The target is a rhodanese-related sulfurtransferase from Ignavibacterium, and the starting design is a 63-residue minibinder that rests two helices against it. All structures and binding effects described here come from computation, not experiment.

Target sequence: MKLSAFVILFITLTFKMFAQATSEVPSINVDEFIKLVEKDSSVIILDVRTPAELTGPLGKIQRAINIPIQELPGRINELKPYKDQQIYVICRTQNRSFASSQSLNKNGFKTVYVIGGMTEYFNKKNNNK

Starting design: QPPALADFAYSRREIVRLMRAVLRRHNGGDPAVLEAVNRFDDNRNLTPAKQEALRRFFARRLQ

Here is the predicted structure of the unmutated complex.
């Protein structure tokens, strides 16, 4: 029995675990996102909710770009001016923004999705006032 | 399957787990996957039949 075989197997297993962990889509919580948006008017925000949701009870962030997730594959070229910038992706909570962020990162964009979404953003803006 | 679709409803949490696994493996580039994510997230009152259809959709893409 060769000691090097056990070491190689262990290293291979730990390497795969590390590589899997580093493939996670970056995220930001709503508290940090609000601070960022308030400090920096140049922050790029992509809202992937439907147009009906933007006029709904959670409102919208006025300067956000809206591309509904189902239209994103056909409208990705609209984001090309922001390819060298970090794009913050938001939806109602986080399922659509995670999916959109994963898709955009595959296409060479630099994205971060907002955990808690417009639901938490709306609640914190109302409670802080 | 012996249980009716109404008796074999997966929790929303289980479908989210499958959905995220598909997105990670396929990098979310497939338009059909993005459409399925939108249907799941936009329809919070999914019937058991719709839940099972979404579960099967995501499960097939992990095989």
């Amino acid at each position: 029995m060769k000691l090097s075989a056990f070491v190689i197997l262990f290293i291979t297993l730990t390497f795969k675990m590390f590589a899997q962990a580093t493939s996670e889509v970056p995220s930001i919580n709503v508290d940090e996102f609000i601070k960022l948006v308030e400090k920096d008017s140049s922050v790029i925000i992509l809202d992937v909710r439907t147009p009906a949701e933007l006029t709904g009870p959670l409102g919208k962030i006025q300067r956000a770009i809206n591309i509904p997730i189902q239209e994103l594959p056909g409208r990705i070229n609209e984001l090309k001016p922001y390819k060298d910038q970090q794009i913050y992706v938001i939806c109602r909570t986080q399922n659509r923004s995670f999916a959109s962020s994963q898709s955009l990162n595959k296409n060479g964009f630099k994205t971060v999705y907002v955990i808690g979404g417009m639901t938490e953003y709306f609640n914190k803006k109302n409670n802080n006032k | 399957q012996p249980p009716a679709l109404a008796d074999f409803a997966y929790s929303r949490r289980e479908i989210v787990r499958l959905m995220r696994a598909v997105l990670r493996r396929h990098n979310g580039g497939d338009p059909a996957v993005l459409e399925a994510v939108n249907r799941f997230d936009d329809n919070r009152n999914l019937t058991p039949a719709k839940q099972e259809a979404l579960r099967r959709f995501f499960a097939r893409r992990l095989q």

On the binder's first helix, M19, R20 and L23 lie along target N95, F98 and A99. The following loop makes backbone hydrogen bonds to target S103. On the second helix, P31, L34 and V37 cover target I69, P73, R96 and A99, while D41 sits by target R92. This design is the first lead, and each mutant is made from and ranked against the current lead. Substitutions always refer to the binder.

## Mutant 1

L23Y, R24H and D41F span both helices. L23 touches target F98 and A99, R24 pairs with target E24, and D41 forms salt bridges with target R92 and R96. The mutant is predicted to bind far worse. No reliable pose emerges; lost charge pairs and added bulk could both contribute.

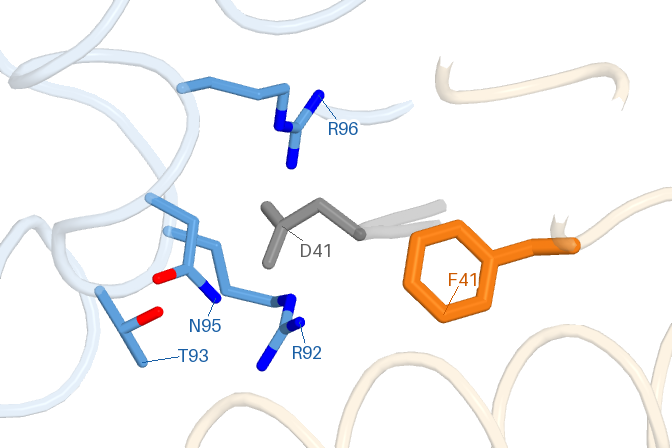
D41F overlaid on the earlier pose, with the old side chain gray, the new one orange, and target R92, N95 and R96 blue. The close-ups each come from a single predicted structure, whose polar contacts are dashed; a bond that most other predictions lack is treated as absent in the text.

## Mutant 2

H26A, L34E and N38A come together. H26 grazes target K106, L34 nestles against target I69, P73 and A99, and N38 also meets I69. The modelled interface deteriorates sharply, leaving the binder's placement uncertain. A carboxylate on that nonpolar patch is one plausible cause.

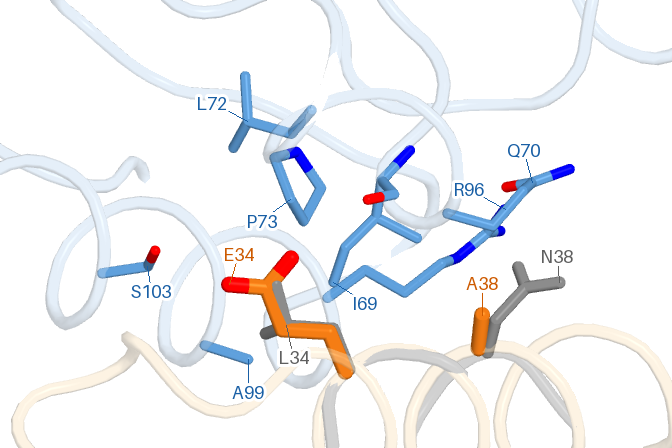
L34E and N38A overlaid on the earlier pose near target I69, Q70, P73 and A99.

## Mutant 3

N27G and G29D alter the loop. N27 shares a backbone hydrogen bond with target S103 and leans on K106, while G29 only brushes both. Predicted binding is worse. Without a dependable pose, a change in the loop's preferred shape is only a guess.

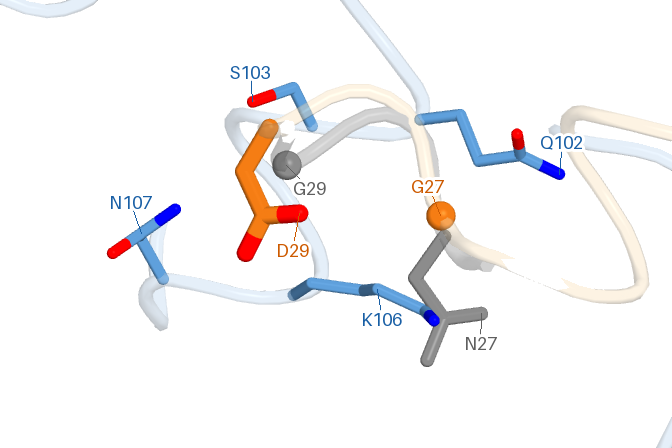
N27G and G29D beside target Q102, S103 and K106.

## Mutant 4

L23M replaces the leucine against target F98 and A99, and R24E reverses the charge facing target E24. This pair is predicted to bind much worse and finds no settled position. Repulsion between the glutamates or a poorer methionine fit may be responsible.

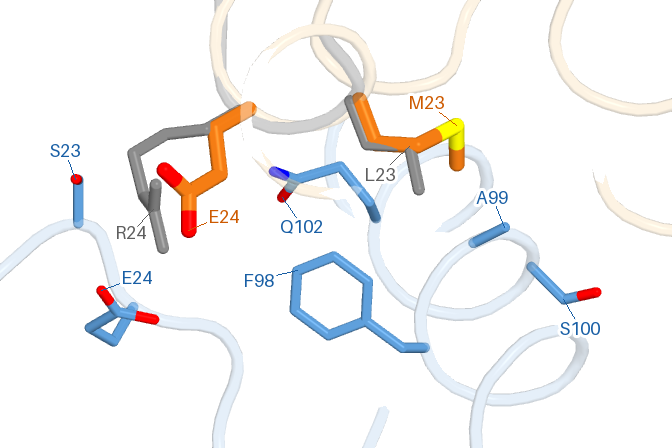
L23M and R24E overlaid on the earlier pose near target E24, F98 and A99.

## Mutant 5

V16L, V37L and N38Q each add a carbon. V16 skims target N95, V37 contacts target R96 and A99, and N38 meets target I69. The modelled interface deteriorates greatly. The pose is unresolved, perhaps because the longer side chains crowd a close fit.

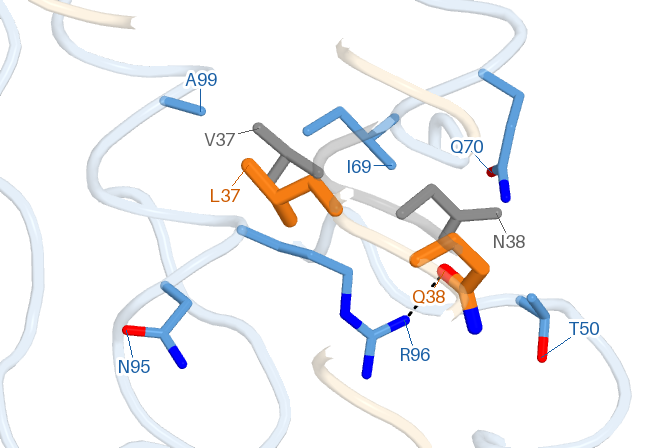
N38Q and V37L among target I69, Q70, R96 and A99.

## Mutant 6

R20Y changes the arginine lying on target F98, and N27G removes the asparagine at target S103 and K106. The mutant is predicted to bind far better and becomes the current lead, carrying both substitutions forward. Y20 packs against target F98 and N95 and hydrogen-bonds to N95, while G27 merely grazes target Q102. A ring with a polar tip seems suited to this mixed surface, though neither substitution is tested alone.

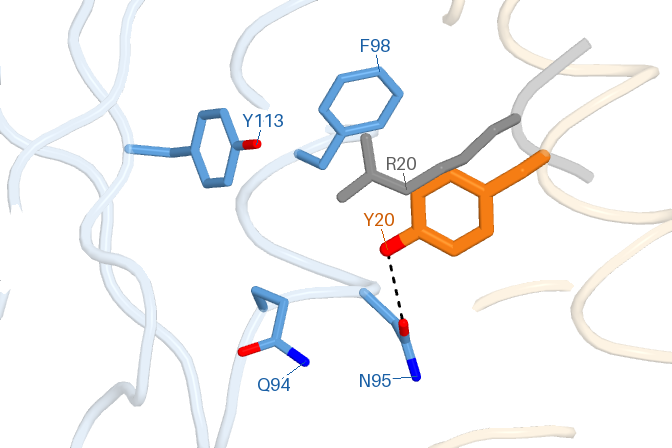
R20Y beside target Q94, N95, F98 and Y113.

## Mutant 7

N38A trims a second-helix residue that, in the current lead, touches target I69 and hydrogen-bonds to Q70. The modelled interface improves, and the substitution is kept. A38 rests on target Q70, and binder L34 now reaches target S103. Small, helix-favoring alanine may let the helix seat more closely, outweighing the lost hydrogen bond.

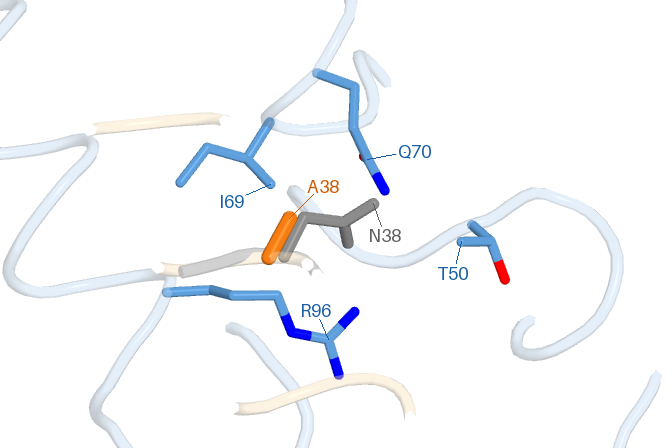
N38A near target I69, Q70 and R96.

## Mutant 8

L23D puts an acid where leucine meets target F98 and A99; E35Q neutralizes a residue just within reach of target Q70. Predicted binding falls steeply, and the binder cannot be placed reliably. The cost of burying a charge at position 23 is a likely contributor.

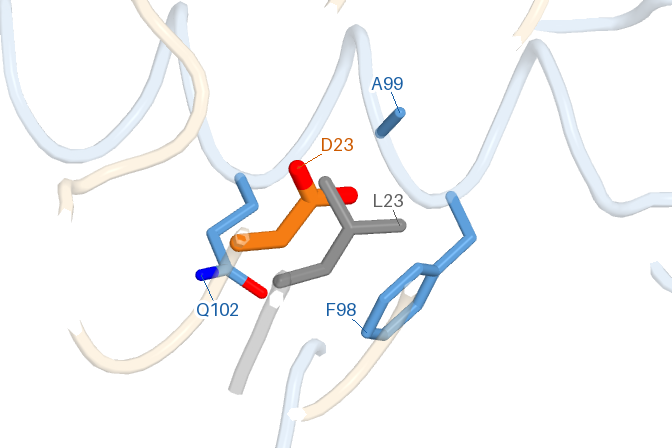
L23D beside target F98, A99 and Q102.

## Mutant 9

G28L adds a side chain where the loop backbone bonds to target S103, and D41E lengthens the acid paired with target R92 and R96. The result is predicted to bind far worse. L28 spreads over the target patch around I69 and P73, and E41 keeps both salt bridges but nears the like-charged target E53. The pose shifts, costing binder L23 its contacts with target F98 and Q102, and binder R24 its salt bridge. New packing apparently fails to repay a displaced first helix.

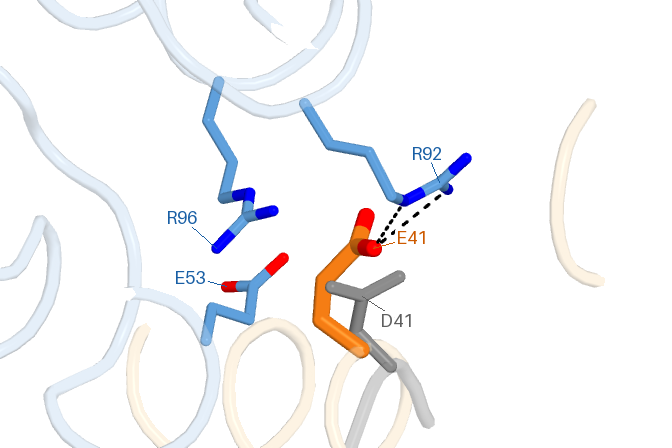
D41E near target E53, R92 and R96, with the old binder overlaid on the new pose.

## Mutant 10

L34V, A38P and F40D all fall in the second helix. L34 covers the target patch around I69, A38 touches target Q70, and F40 brushes target N95. The modelled interface deteriorates severely, with no trustworthy pose. Proline may distort the helix, and valine may underfill the patch.

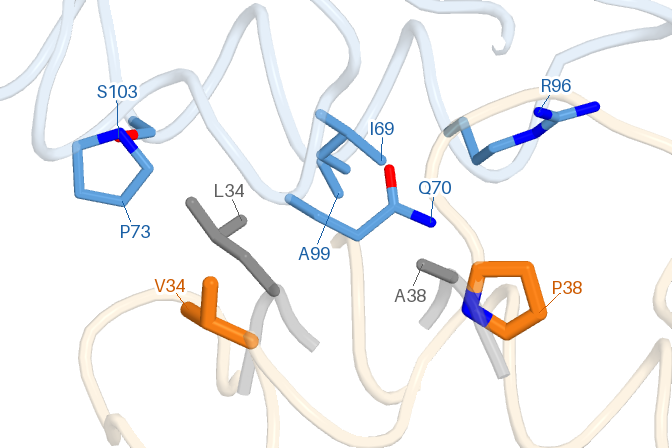
L34V and A38P overlaid on the earlier pose near target I69, Q70 and P73.

## Mutant 11

Y20V removes the ring against target N95 and F98, while G27Q and E35H change residues that skim target Q102 and Q70, respectively. Binding is predicted to be much worse. V20 hardly reaches F98, Q27 has no lasting contact, and H35 packs against Q70. Losing the tyrosine plausibly outweighs this and other gained contacts.

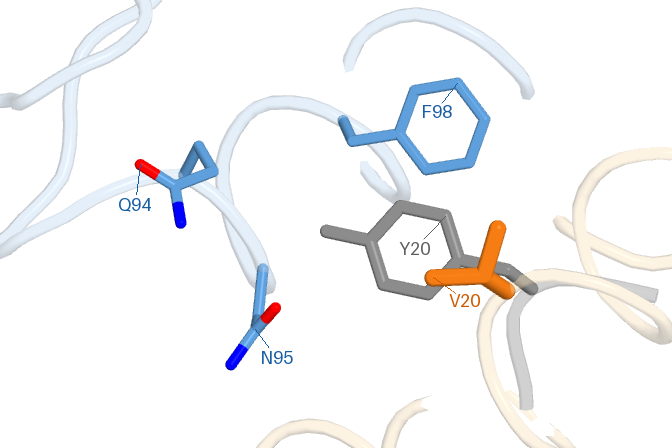
Y20V beside target Q94, N95 and F98.

## Mutant 12

D41K alone reverses the charge paired with target R92 and R96. The mutant is predicted to bind far worse and has no clear pose. Lysine presumably turns attraction to these arginines into repulsion.

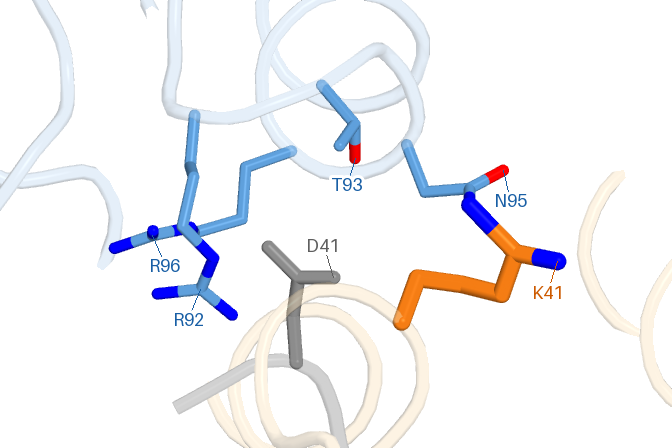
D41K near target R92, N95 and R96.

## Mutant 13

H26E changes a first-helix residue that now has a backbone hydrogen bond with target K106, and R44W a loop residue with no stable target contact. A large deterioration of the modelled interface follows. Placement becomes uncertain, and the old contacts do not explain why.

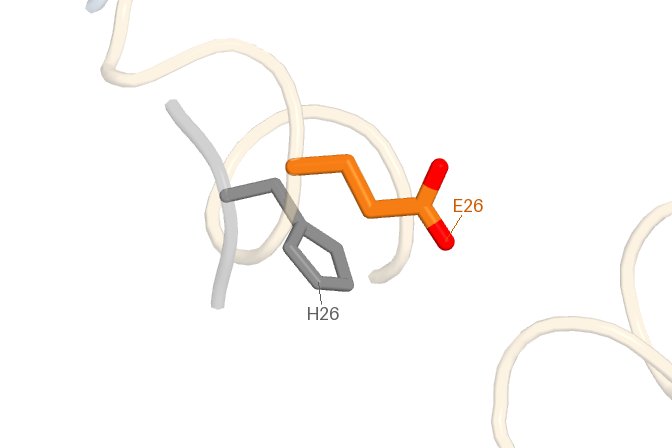
H26E overlaid on the earlier pose, with no target residue close enough to draw.

## Mutant 14

L34R replaces the leucine against target I69, P73, A99 and S103. Predicted binding is far worse, and no convincing pose remains. Together with the mutant containing L34E, this suggests that the largely nonpolar patch accepts neither charge.

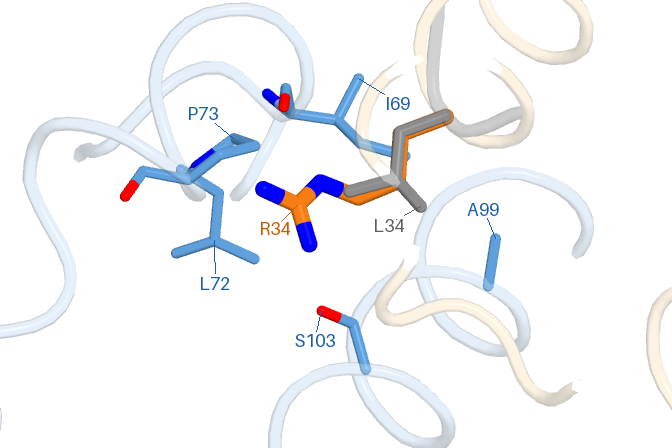
L34R overlaid on the earlier pose near target I69, P73 and A99.

## Mutant 15

Y20I exchanges the tyrosine on target N95 and F98 for a branched aliphatic residue. The modelled interface deteriorates markedly. I20 still touches F98 but loses N95, while binder L23 loses its backbone bond to target Q102 and binder L34 leaves target S103. Hydrophobicity alone appears insufficient; tyrosine's reach and hydroxyl probably matter.

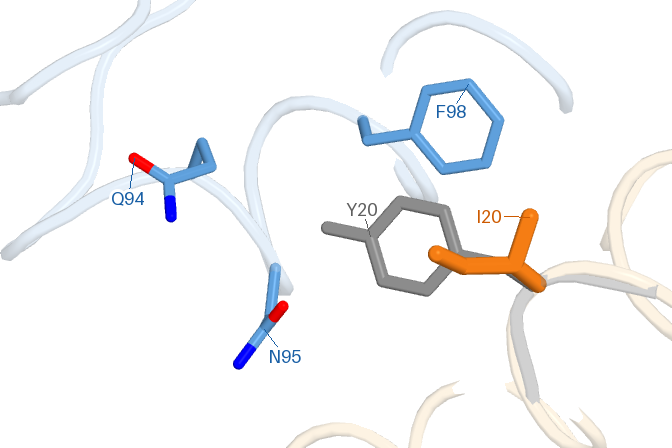
Y20I beside target Q94, N95 and F98.

## Mutant 16

A38L enlarges the residue resting on target Q70. This mutant is predicted to bind much worse. The pose moves, L38 finds no steady partner, and binder L34 loses target S103. As alanine also outranks asparagine, the position seems to favor a small residue.

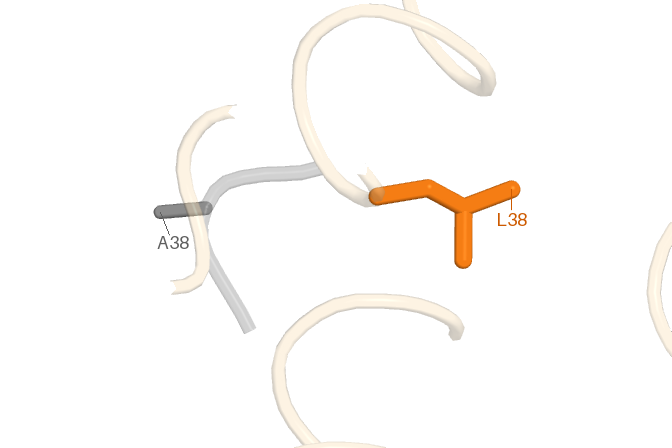
A38L with the old binder overlaid on the new pose and no target residue close enough to draw.

## Mutant 17

L23F and A38L add bulk where leucine meets target F98 and A99 and alanine meets target Q70. Predicted binding drops heavily, without a reliable pose. Since A38L is so costly alone, little can be concluded about phenylalanine.

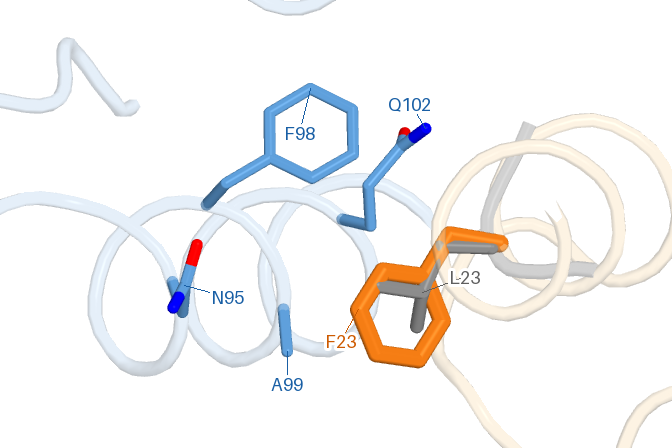
L23F overlaid on the earlier pose near target F98, A99 and Q102.

## Mutant 18

G29S gives a small side chain to a loop residue grazing target S103 and K106. Predicted binding is essentially unchanged, and the current lead stays. S29 makes the same glancing contacts, although binder L34 loses S103. This peripheral position seems to have room for serine.

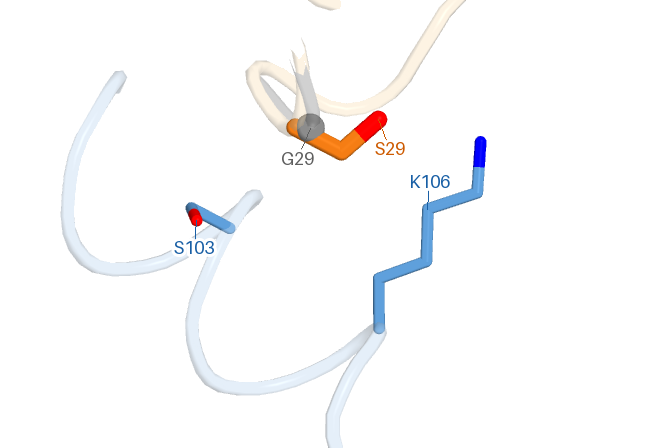
G29S beside target S103 and K106.

## Mutant 19

L5A, R24M and E35V are combined. L5 has no persistent target contact, R24 pairs with target E24 and lies on F98, and E35 brushes target Q70. The mutant is predicted to bind better and becomes the current lead. M24 retains F98 without the salt bridge, while A5 and V35 make no steady contact. That bridge appears dispensable here, but the contacts do not explain the gain, and no single substitution can be credited.

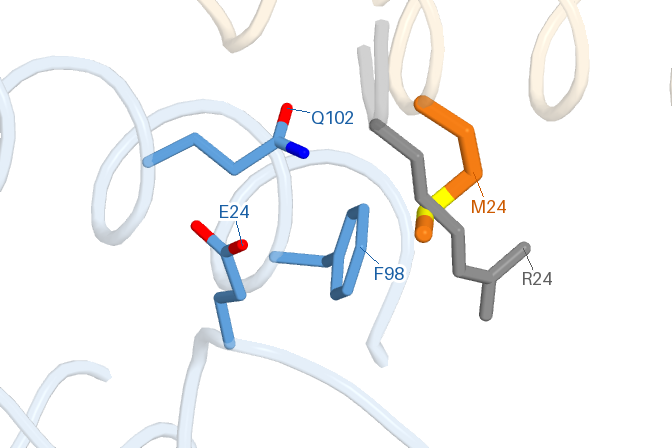
R24M near target E24, F98 and Q102.

## What the target wants

The highest-ranked design carries L5A, R20Y, R24M, N27G, E35V and N38A. It is predicted to bind far better than the start, with a confidently modelled interface.

Final design: QPPAAADFAYSRREIVRLMYAVLMRHGGGDPAVLVAVARFDDNRNLTPAKQEALRRFFARRLQ

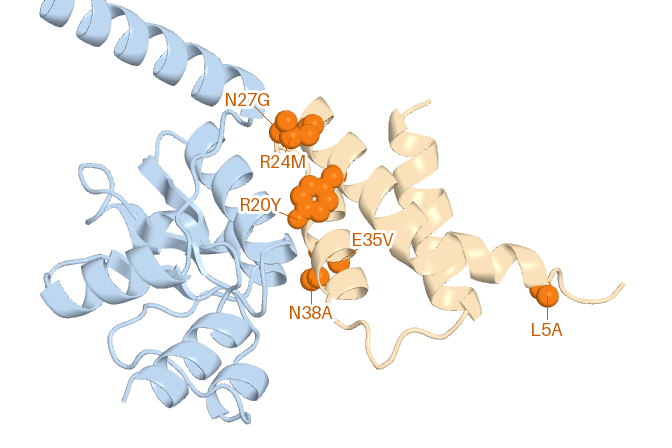
The final complex, with the target pale blue, the binder pale orange, and side chains that differ from the start as orange spheres.

The predictions favor a nonpolar binder face with polar anchors. Position 20 does best with tyrosine, which spans target N95 and F98, and position 41 with aspartate, facing target R92 and R96. Leucine suits position 34, against target I69, P73 and A99, and position 23, against target F98 and A99, although L23 is only varied in combination. Position 38 favors alanine beside target Q70. Binder M19, M24, P31 and V37 complete the packing, and the G28 backbone holds target S103.

The predictions argue against charges at binder positions 23 and 34, a positive residue at 41, branched aliphatic residues at 20 and bulk at 38. They also disfavor extra contacts that come at the price of moving the helices out of place.